# Reading a minibinder interface on a DUF6916 protein

The binder covers a patch of β-strands, with adjoining loops and a little helix, on a DUF6916 domain-containing protein from Pseudomonadota. The surface mixes hydrophobic side chains, polar groups and exposed backbone.

Target: MSDCTSDMPVDLACLVAEDFECLLGQSVRLHAADGTLDCVLDGVLRNPYPSGRVQGGFSLQLLAPLAPVFQQGQHQFDHPHRGPMVLFLTPVGRDAQGMRYEIIFN

Starting 81-residue minibinder: GIITITKSQAKEIIEKLGLKVINPAQGVYKIELDGIEFYFYADKDFDNIFRISKKYPAYVDDEDEDEIIFYKSYYVRVVED

A model of the two together, with the target as the first chain:
């Protein structure tokens, strides 16, 4: 089978919640210019409102150590099956378990 | 809670404030109001904008000299006029 995406990035518009549900409870790696952050994917939440995505919007809930703090913006996300992709990440809080981040696909 | 605006209000806000595309596959866009940047999520085509999801910056002033910036989500429902 020819890999027609061999010189193209992952098509983010084609991602669905199931692409991330298989990663629940597992460590996933994010990158910044000067470091990496290993997070646990502890939620995949489906958006109850209509979006531009054919199968609906969804979000990823990530739990990370308190440091380093990744700023809101574009970060590489290493998907073990789909490969690396660049996603918009938002720090949304801090609690007793660590730092919380959100990645939304609307 | 959900904030409700009309289709006409949503169009006016987007047209007047200028829209920057951040990550269109995730539906992430940015507008600026009074020197403050707001990130929000919208339909990718904008032809049928009936709702706007947006995030507001929320600053947590930590006593430890570190600035930690968190964001809160406010959901916006767009309804017909």
């Amino acid at each position: 089978m020819s890999d027609c995406t061999s010189d193209m990035p992952v098509d983010l518009a084609c991602l669905v919640a199931e692409d991330f549900e298989c990663l629940l409870g597992q460590s996933v790696r994010l990158h910044a210019a000067d470091g990496t952050l290993d997070c646990v994917l502890d939620g995949v939440l489906r958006n109850p409102y209509p979006s531009g995505r054919v199968q609906g919007g969804f979000s990823l809930q990530l739990l990370a150590p308190l440091a380093p703090v990744f700023q809101q913006g574009q970060h590489q996300f290493d998907h073990p099956h789909r490969g690396p992709m660049v996603l918009f990440l938002t720090p949304v809080g801090r609690d007793a378990q660590g730092m919380r981040y959100e990645i939304i696909f609307n | 809670g959900i904030i409700t605006i009309t289709k006409s209000q949503a169009k006016e806000i987007i047209e007047k404030l200028g829209l920057k595309v951040i990550n269109p596959a995730q539906g992430v866009y940015k507008i600026e109001l009074d020197g403050i940047e707001f990130y929000f999520y919208a339909d990718k085509d904008f032809d049928n904008i009936f709702r706007i999801s947006k995030k507001y910056p929320a600053y947590v002033d930590d006593e430890d000299e570190d600035e930690i910036i968190f964001y809160k989500s406010y959901y916006v429902r767009v309804v017909e006029d």

All structures and outcomes here are computed, not measured. Mutations are always in the binder, and each variant is compared with the template, the best design so far.

## 1. V28S + F70Y

Binder V28, in strand 3, rests on target F88, while binder F70, in strand 6, lies across target P91, V92, G93, R94 and M99. The variant complex is predicted to be far weaker than the template's.

No reliable binding pose emerges. Both mutations add a hydroxyl at a largely nonpolar contact, but their effects cannot be separated here.

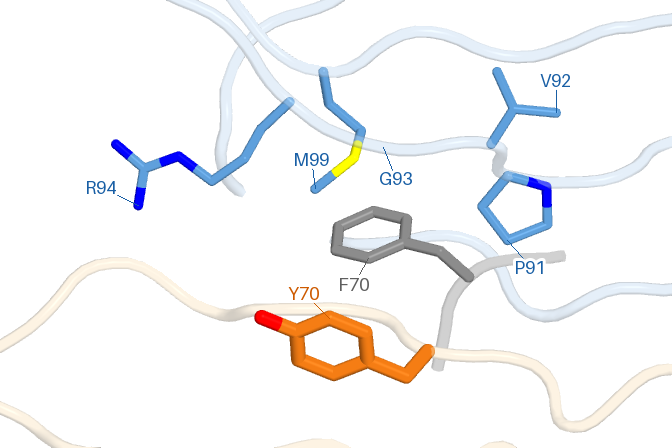
F70Y beside target P91–R94 and M99, with the old side chain gray, the new one orange and target residues blue. Throughout, dashed lines are the polar contacts of just the one model drawn; the text follows the consensus of the predictions, so the two can differ.

## 2. I22F + D43L

Binder I22, in strand 2, contacts target F88, and loop residue D43 grazes target S51, G52 and N106. The binder with both mutations is predicted to underperform the template.

F22 keeps the F88 contact, and L43 reaches target G52 and R53. Hydrogen bonds rearrange, with binder N23 losing target Q74 and binder Q26 losing target N106. Those losses may outweigh the gains.

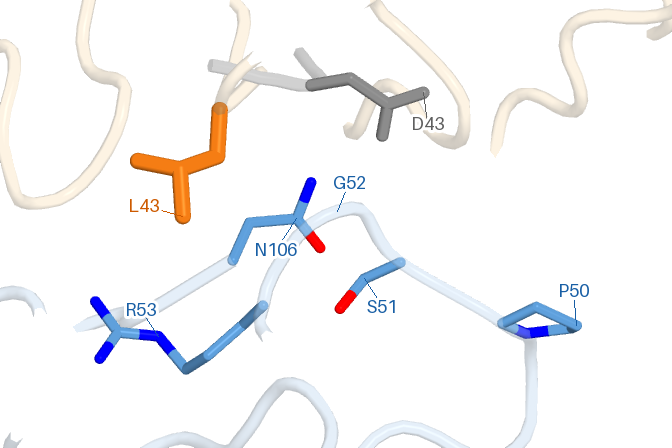
D43L with target P50–R53 and N106.

## 3. G27P

Binder G27 sits in a loop, only brushing target N106. The binder bearing G27P is expected to engage the target more tightly, and it becomes the template.

Proline adds little contact itself. However, binder N23 and Q26 gain hydrogen bonds to target V86 and R53, respectively, and binder I22 reaches target Q74. Proline restricts the backbone, so it probably steadies the loop in a useful shape.

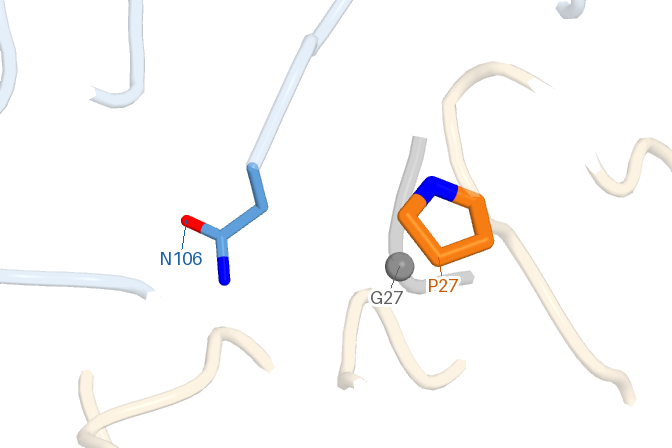
G27P near target N106.

## 4. S73F

Binder S73, in strand 6, makes glancing contact with target E102 and I104. The modelled S73F complex is weaker than the template's.

The ring settles against target T90 and V92, and binder F50 reaches target N106. Yet binder Y41 loses N106, and binder N48 loses target S51. The added bulk may shift the surrounding interface.

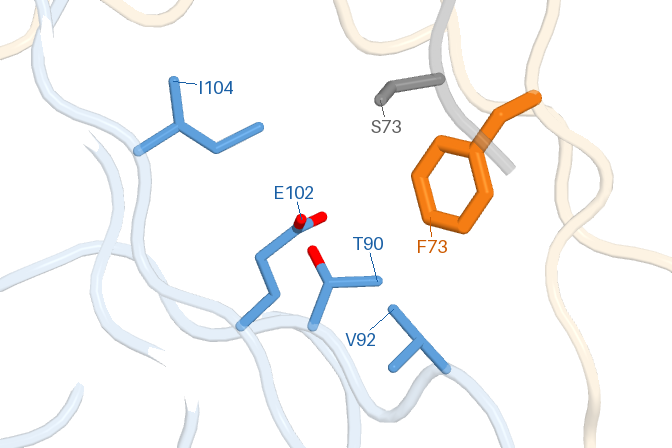
S73F among target T90, V92, E102 and I104.

## 5. A42G + I69E

Binder loop residue A42 has no consistent target contact in this template, and I69, in strand 6, skims target P91. The binder with this pair is predicted to outbind the template. Both mutations are carried forward alongside G27P.

Neither new residue makes much contact, but the backbone of binder I49 gains a hydrogen bond to target N106. Glycine may let the loop settle, or glutamate may suit an exposed site; neither is tested alone.

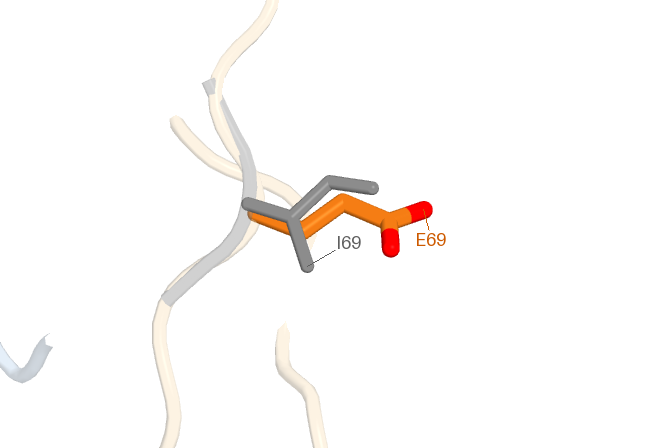
I69E, with no target residue close enough to draw.

## 6. Y75L

Binder Y75, in strand 6, lies against target N47, P48 and Y49 and hydrogen-bonds to N47. The binder bearing Y75L is predicted to engage the target less tightly than the template does.

Leucine makes no lasting contact, and binder Y41 and R51 lose their packing against target N106. The shorter side chain apparently cannot reach the target loop.

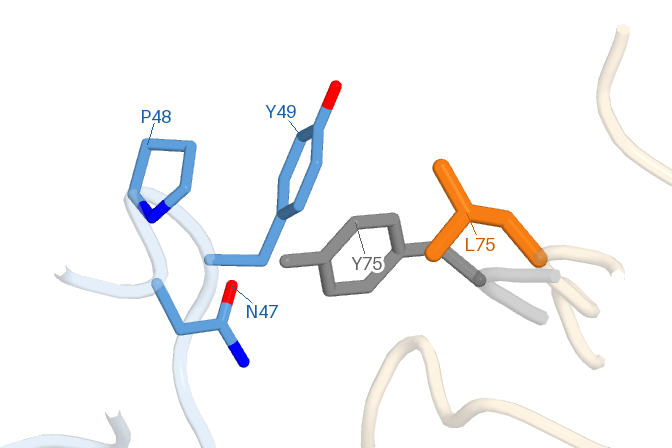
Y75L facing target N47, P48 and Y49.

## 7. Y75W

Tryptophan now replaces the same tyrosine at the target's N47–Y49 loop. This complex is computed to be weaker than the template's.

W75 keeps the packing but lacks the N47 hydrogen bond, and binder I49 loses its backbone bond to target P50. An aromatic ring alone seems insufficient: tyrosine's shape and hydroxyl probably both matter.

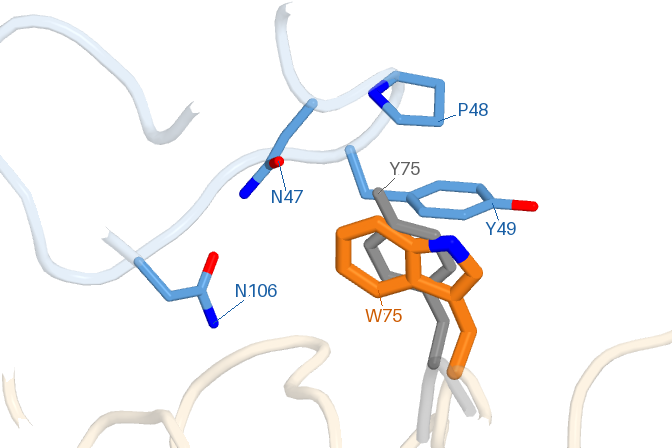
Y75W with target N47–Y49 and N106.

## 8. N48I

Binder N48, in a loop, contacts target S51 and G52. The binder with N48I is expected to underperform the template.

Isoleucine retains only S51, and hydrogen bonds from binder I49 to target P50 and binder Y75 to target N47 disappear. A β-branched side chain may distort this close meeting of loops.

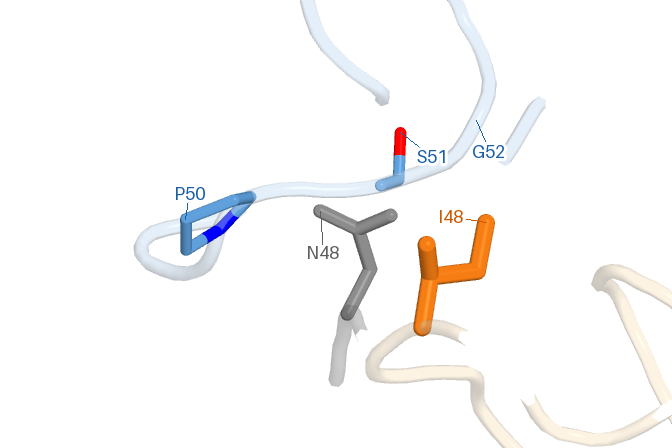
N48I beside target P50, S51 and G52.

## 9. Q26Y

Binder loop residue Q26 packs against target F88 and F105 and hydrogen-bonds to the backbones of F88 and I104. Its own backbone bonds to target R53 and N106. In the model, the binder bearing Q26Y engages the target far less tightly.

Tyrosine adds packing against target L12 and L87 but loses the I104 and N106 bonds, while binder N23 and A25 also lose hydrogen bonds. Glutamine's amide can both donate and accept, apparently bridging target strands as tyrosine cannot.

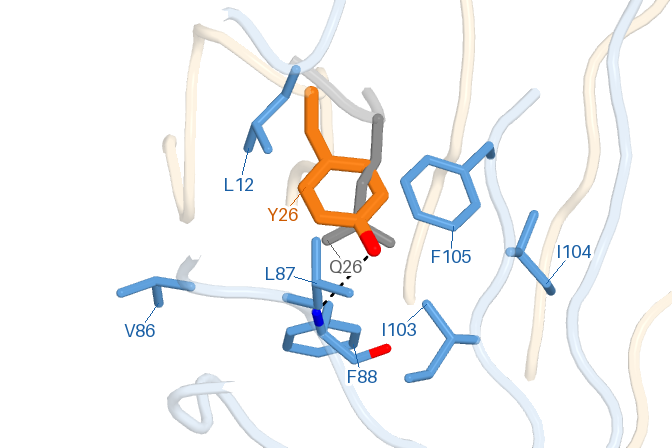
Q26Y among target L12, V86–F88 and I103–F105.

## 10. S73H

Histidine replaces binder S73, which lies just at the edge of contact with target E102 and I104. The predicted complex is weaker than the template's.

H73 contacts target T90, E102 and I104 and hydrogen-bonds to E102. Meanwhile, binder R51 loses its salt bridge to E102, and binder I49 its bond to target N106. As with phenylalanine, a ring here seems to displace existing interactions.

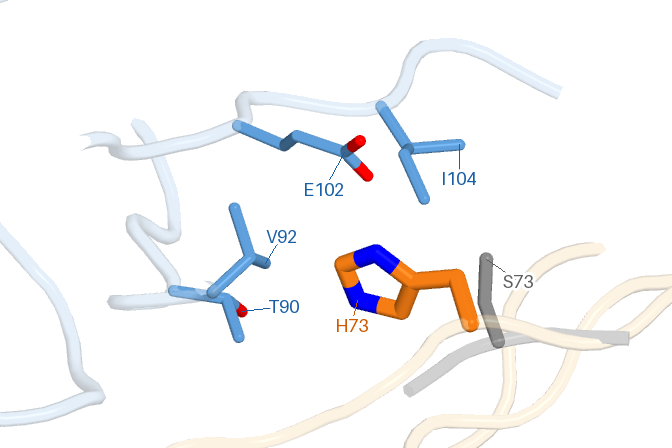
S73H with target T90, V92, E102 and I104.

## 11. Y56F

Binder Y56, in strand 5, hydrogen-bonds to the backbone of target V92. The binder with Y56F is predicted to roughly match the template, which is retained.

Without the hydroxyl, the residue has no stable target contact. The bond evidently contributes little, perhaps because water can replace it.

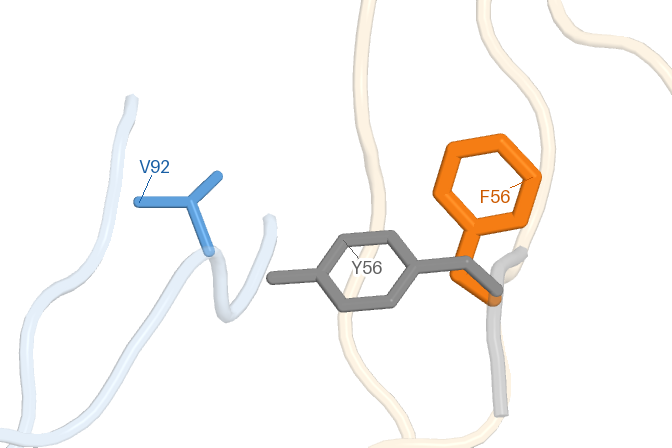
Y56F near target V92.

## 12. R51H

Binder R51, in strand 5, forms a salt bridge with target E102 and lies against I104 and N106. The binder bearing R51H is expected to engage the target less tightly.

Histidine keeps only I104, and binder I49 loses its bond to target P50. Shorter and mostly neutral, histidine probably lacks the reach and charge that E102 favors.

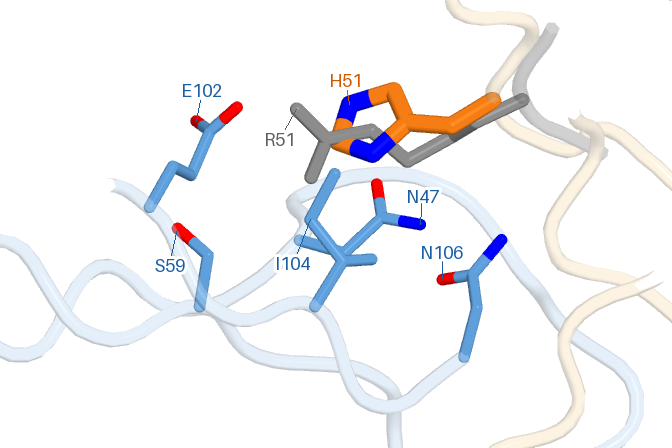
R51H with target N47, S59, E102, I104 and N106.

## 13. N23S

Binder N23, in strand 2, hydrogen-bonds to target Q74 and the backbone of target V86. The N23S complex is modelled as weaker than the template's.

Serine loses both bonds, and binder Y75 loses target N47. Serine is polar but likely too short to span asparagine's partners.

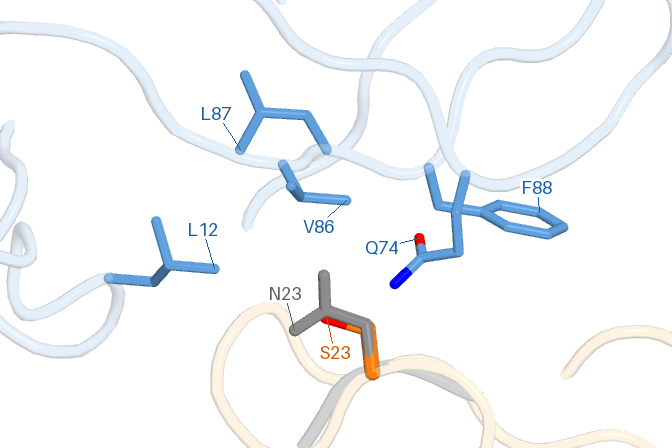
N23S near target L12, Q74 and V86–F88.

## 14. A25D

Binder loop residue A25 touches target L12, and its backbone hydrogen-bonds to target R53. The binder with A25D is predicted to perform about as well as the template, which stays.

Aspartate contacts target L12 and A13 but approaches the like-charged target D11. The R53 bond is lost, as is binder N23's bond to target Q74. The contacts do not clearly explain this tolerance.

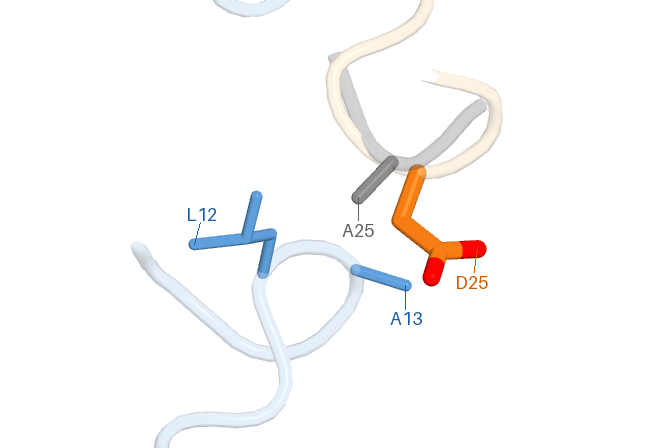
A25D against target L12 and A13.

## 15. I49A + F70Y

Binder loop residue I49 touches target Y49 and bonds through its backbone to target P50 and N106. Binder F70 covers target P91–R94 and M99. The binder bearing both mutations is expected to engage the target about as tightly as the template, so neither is kept.

A49 preserves both backbone bonds, binder R77 picks up target Y49, and Y70 keeps all its partners except R94. This tolerance points toward V28S as the main problem in variant 1, although the templates differ and V28S is never isolated.

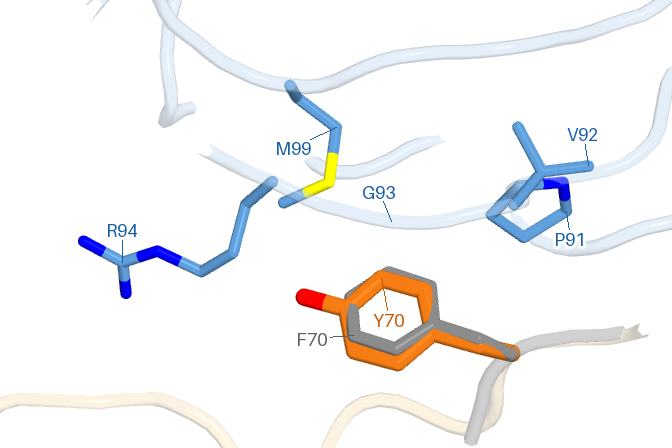
F70Y over target P91–R94 and M99.

## 16. Y71F + Y75V

In strand 6, binder Y71 contacts target Q72, T90 and P91, hydrogen-bonding to Q72 and, backbone to backbone, to P91. Binder Y75 holds the target's N47–Y49 loop. The variant complex is predicted to be weaker than the template's.

F71 loses only the Q72 bond, whereas V75 loses steady contact altogether. Given Y75L, the valine could suffice to explain the decline, leaving Y71F's effect unknown.

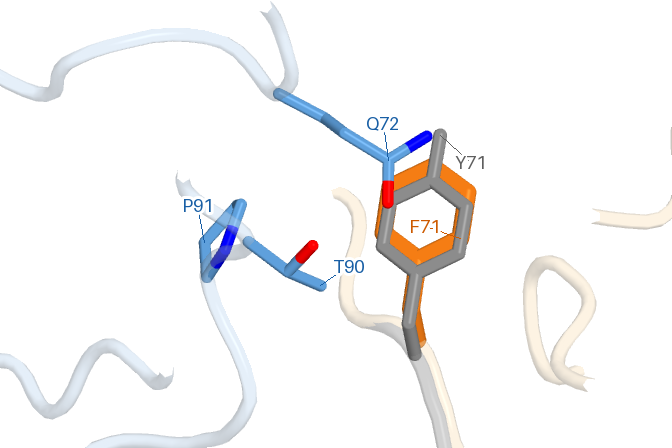
Y71F with target Q72, T90 and P91.

## The resulting design

The best design is variant 5, carrying G27P + A42G + I69E. It is predicted to bind far better than the starting design, with a confidently modelled interface.

Final sequence: GIITITKSQAKEIIEKLGLKVINPAQPVYKIELDGIEFYFYGDKDFDNIFRISKKYPAYVDDEDEDEIEFYKSYYVRVVED

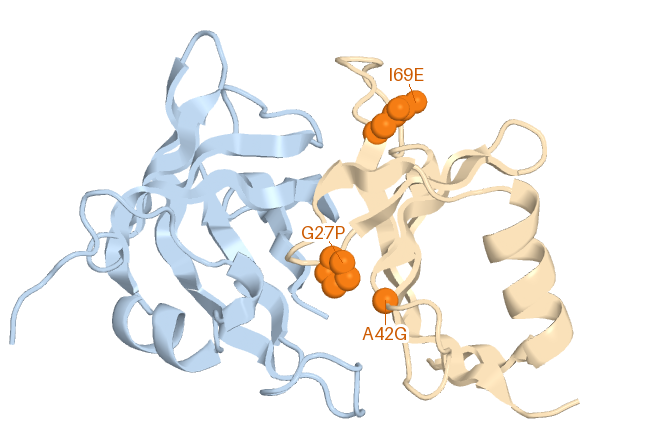
The final complex, with the target pale blue, the binder pale orange and side chains that differ from the start as orange spheres.

## What the target wants

The predictions favor precisely placed polar groups around a hydrophobic center. Binder Q26 supplies an amide for the backbones of target F88 and I104, and binder N23 another for target Q74 and V86. Binder R51 offers target E102 a long, positive side chain. The target's N47–G52 loop prefers tyrosine at binder position 75 and asparagine over isoleucine at 48.

Binder I22, V28 and Y39 cover target F88, a patch probably best kept nonpolar, while aromatics at binder positions 70 and 71 cover the strand around target P91. Binder positions 25, 49 and 56 appear more forgiving.

The models favor proline at binder position 27 and the G42/E69 pair, all with little direct contact. They disfavor rings at binder positions 26 and 73, shorter side chains at 23, 51 and 75, and extra packing gained at the expense of established hydrogen bonds.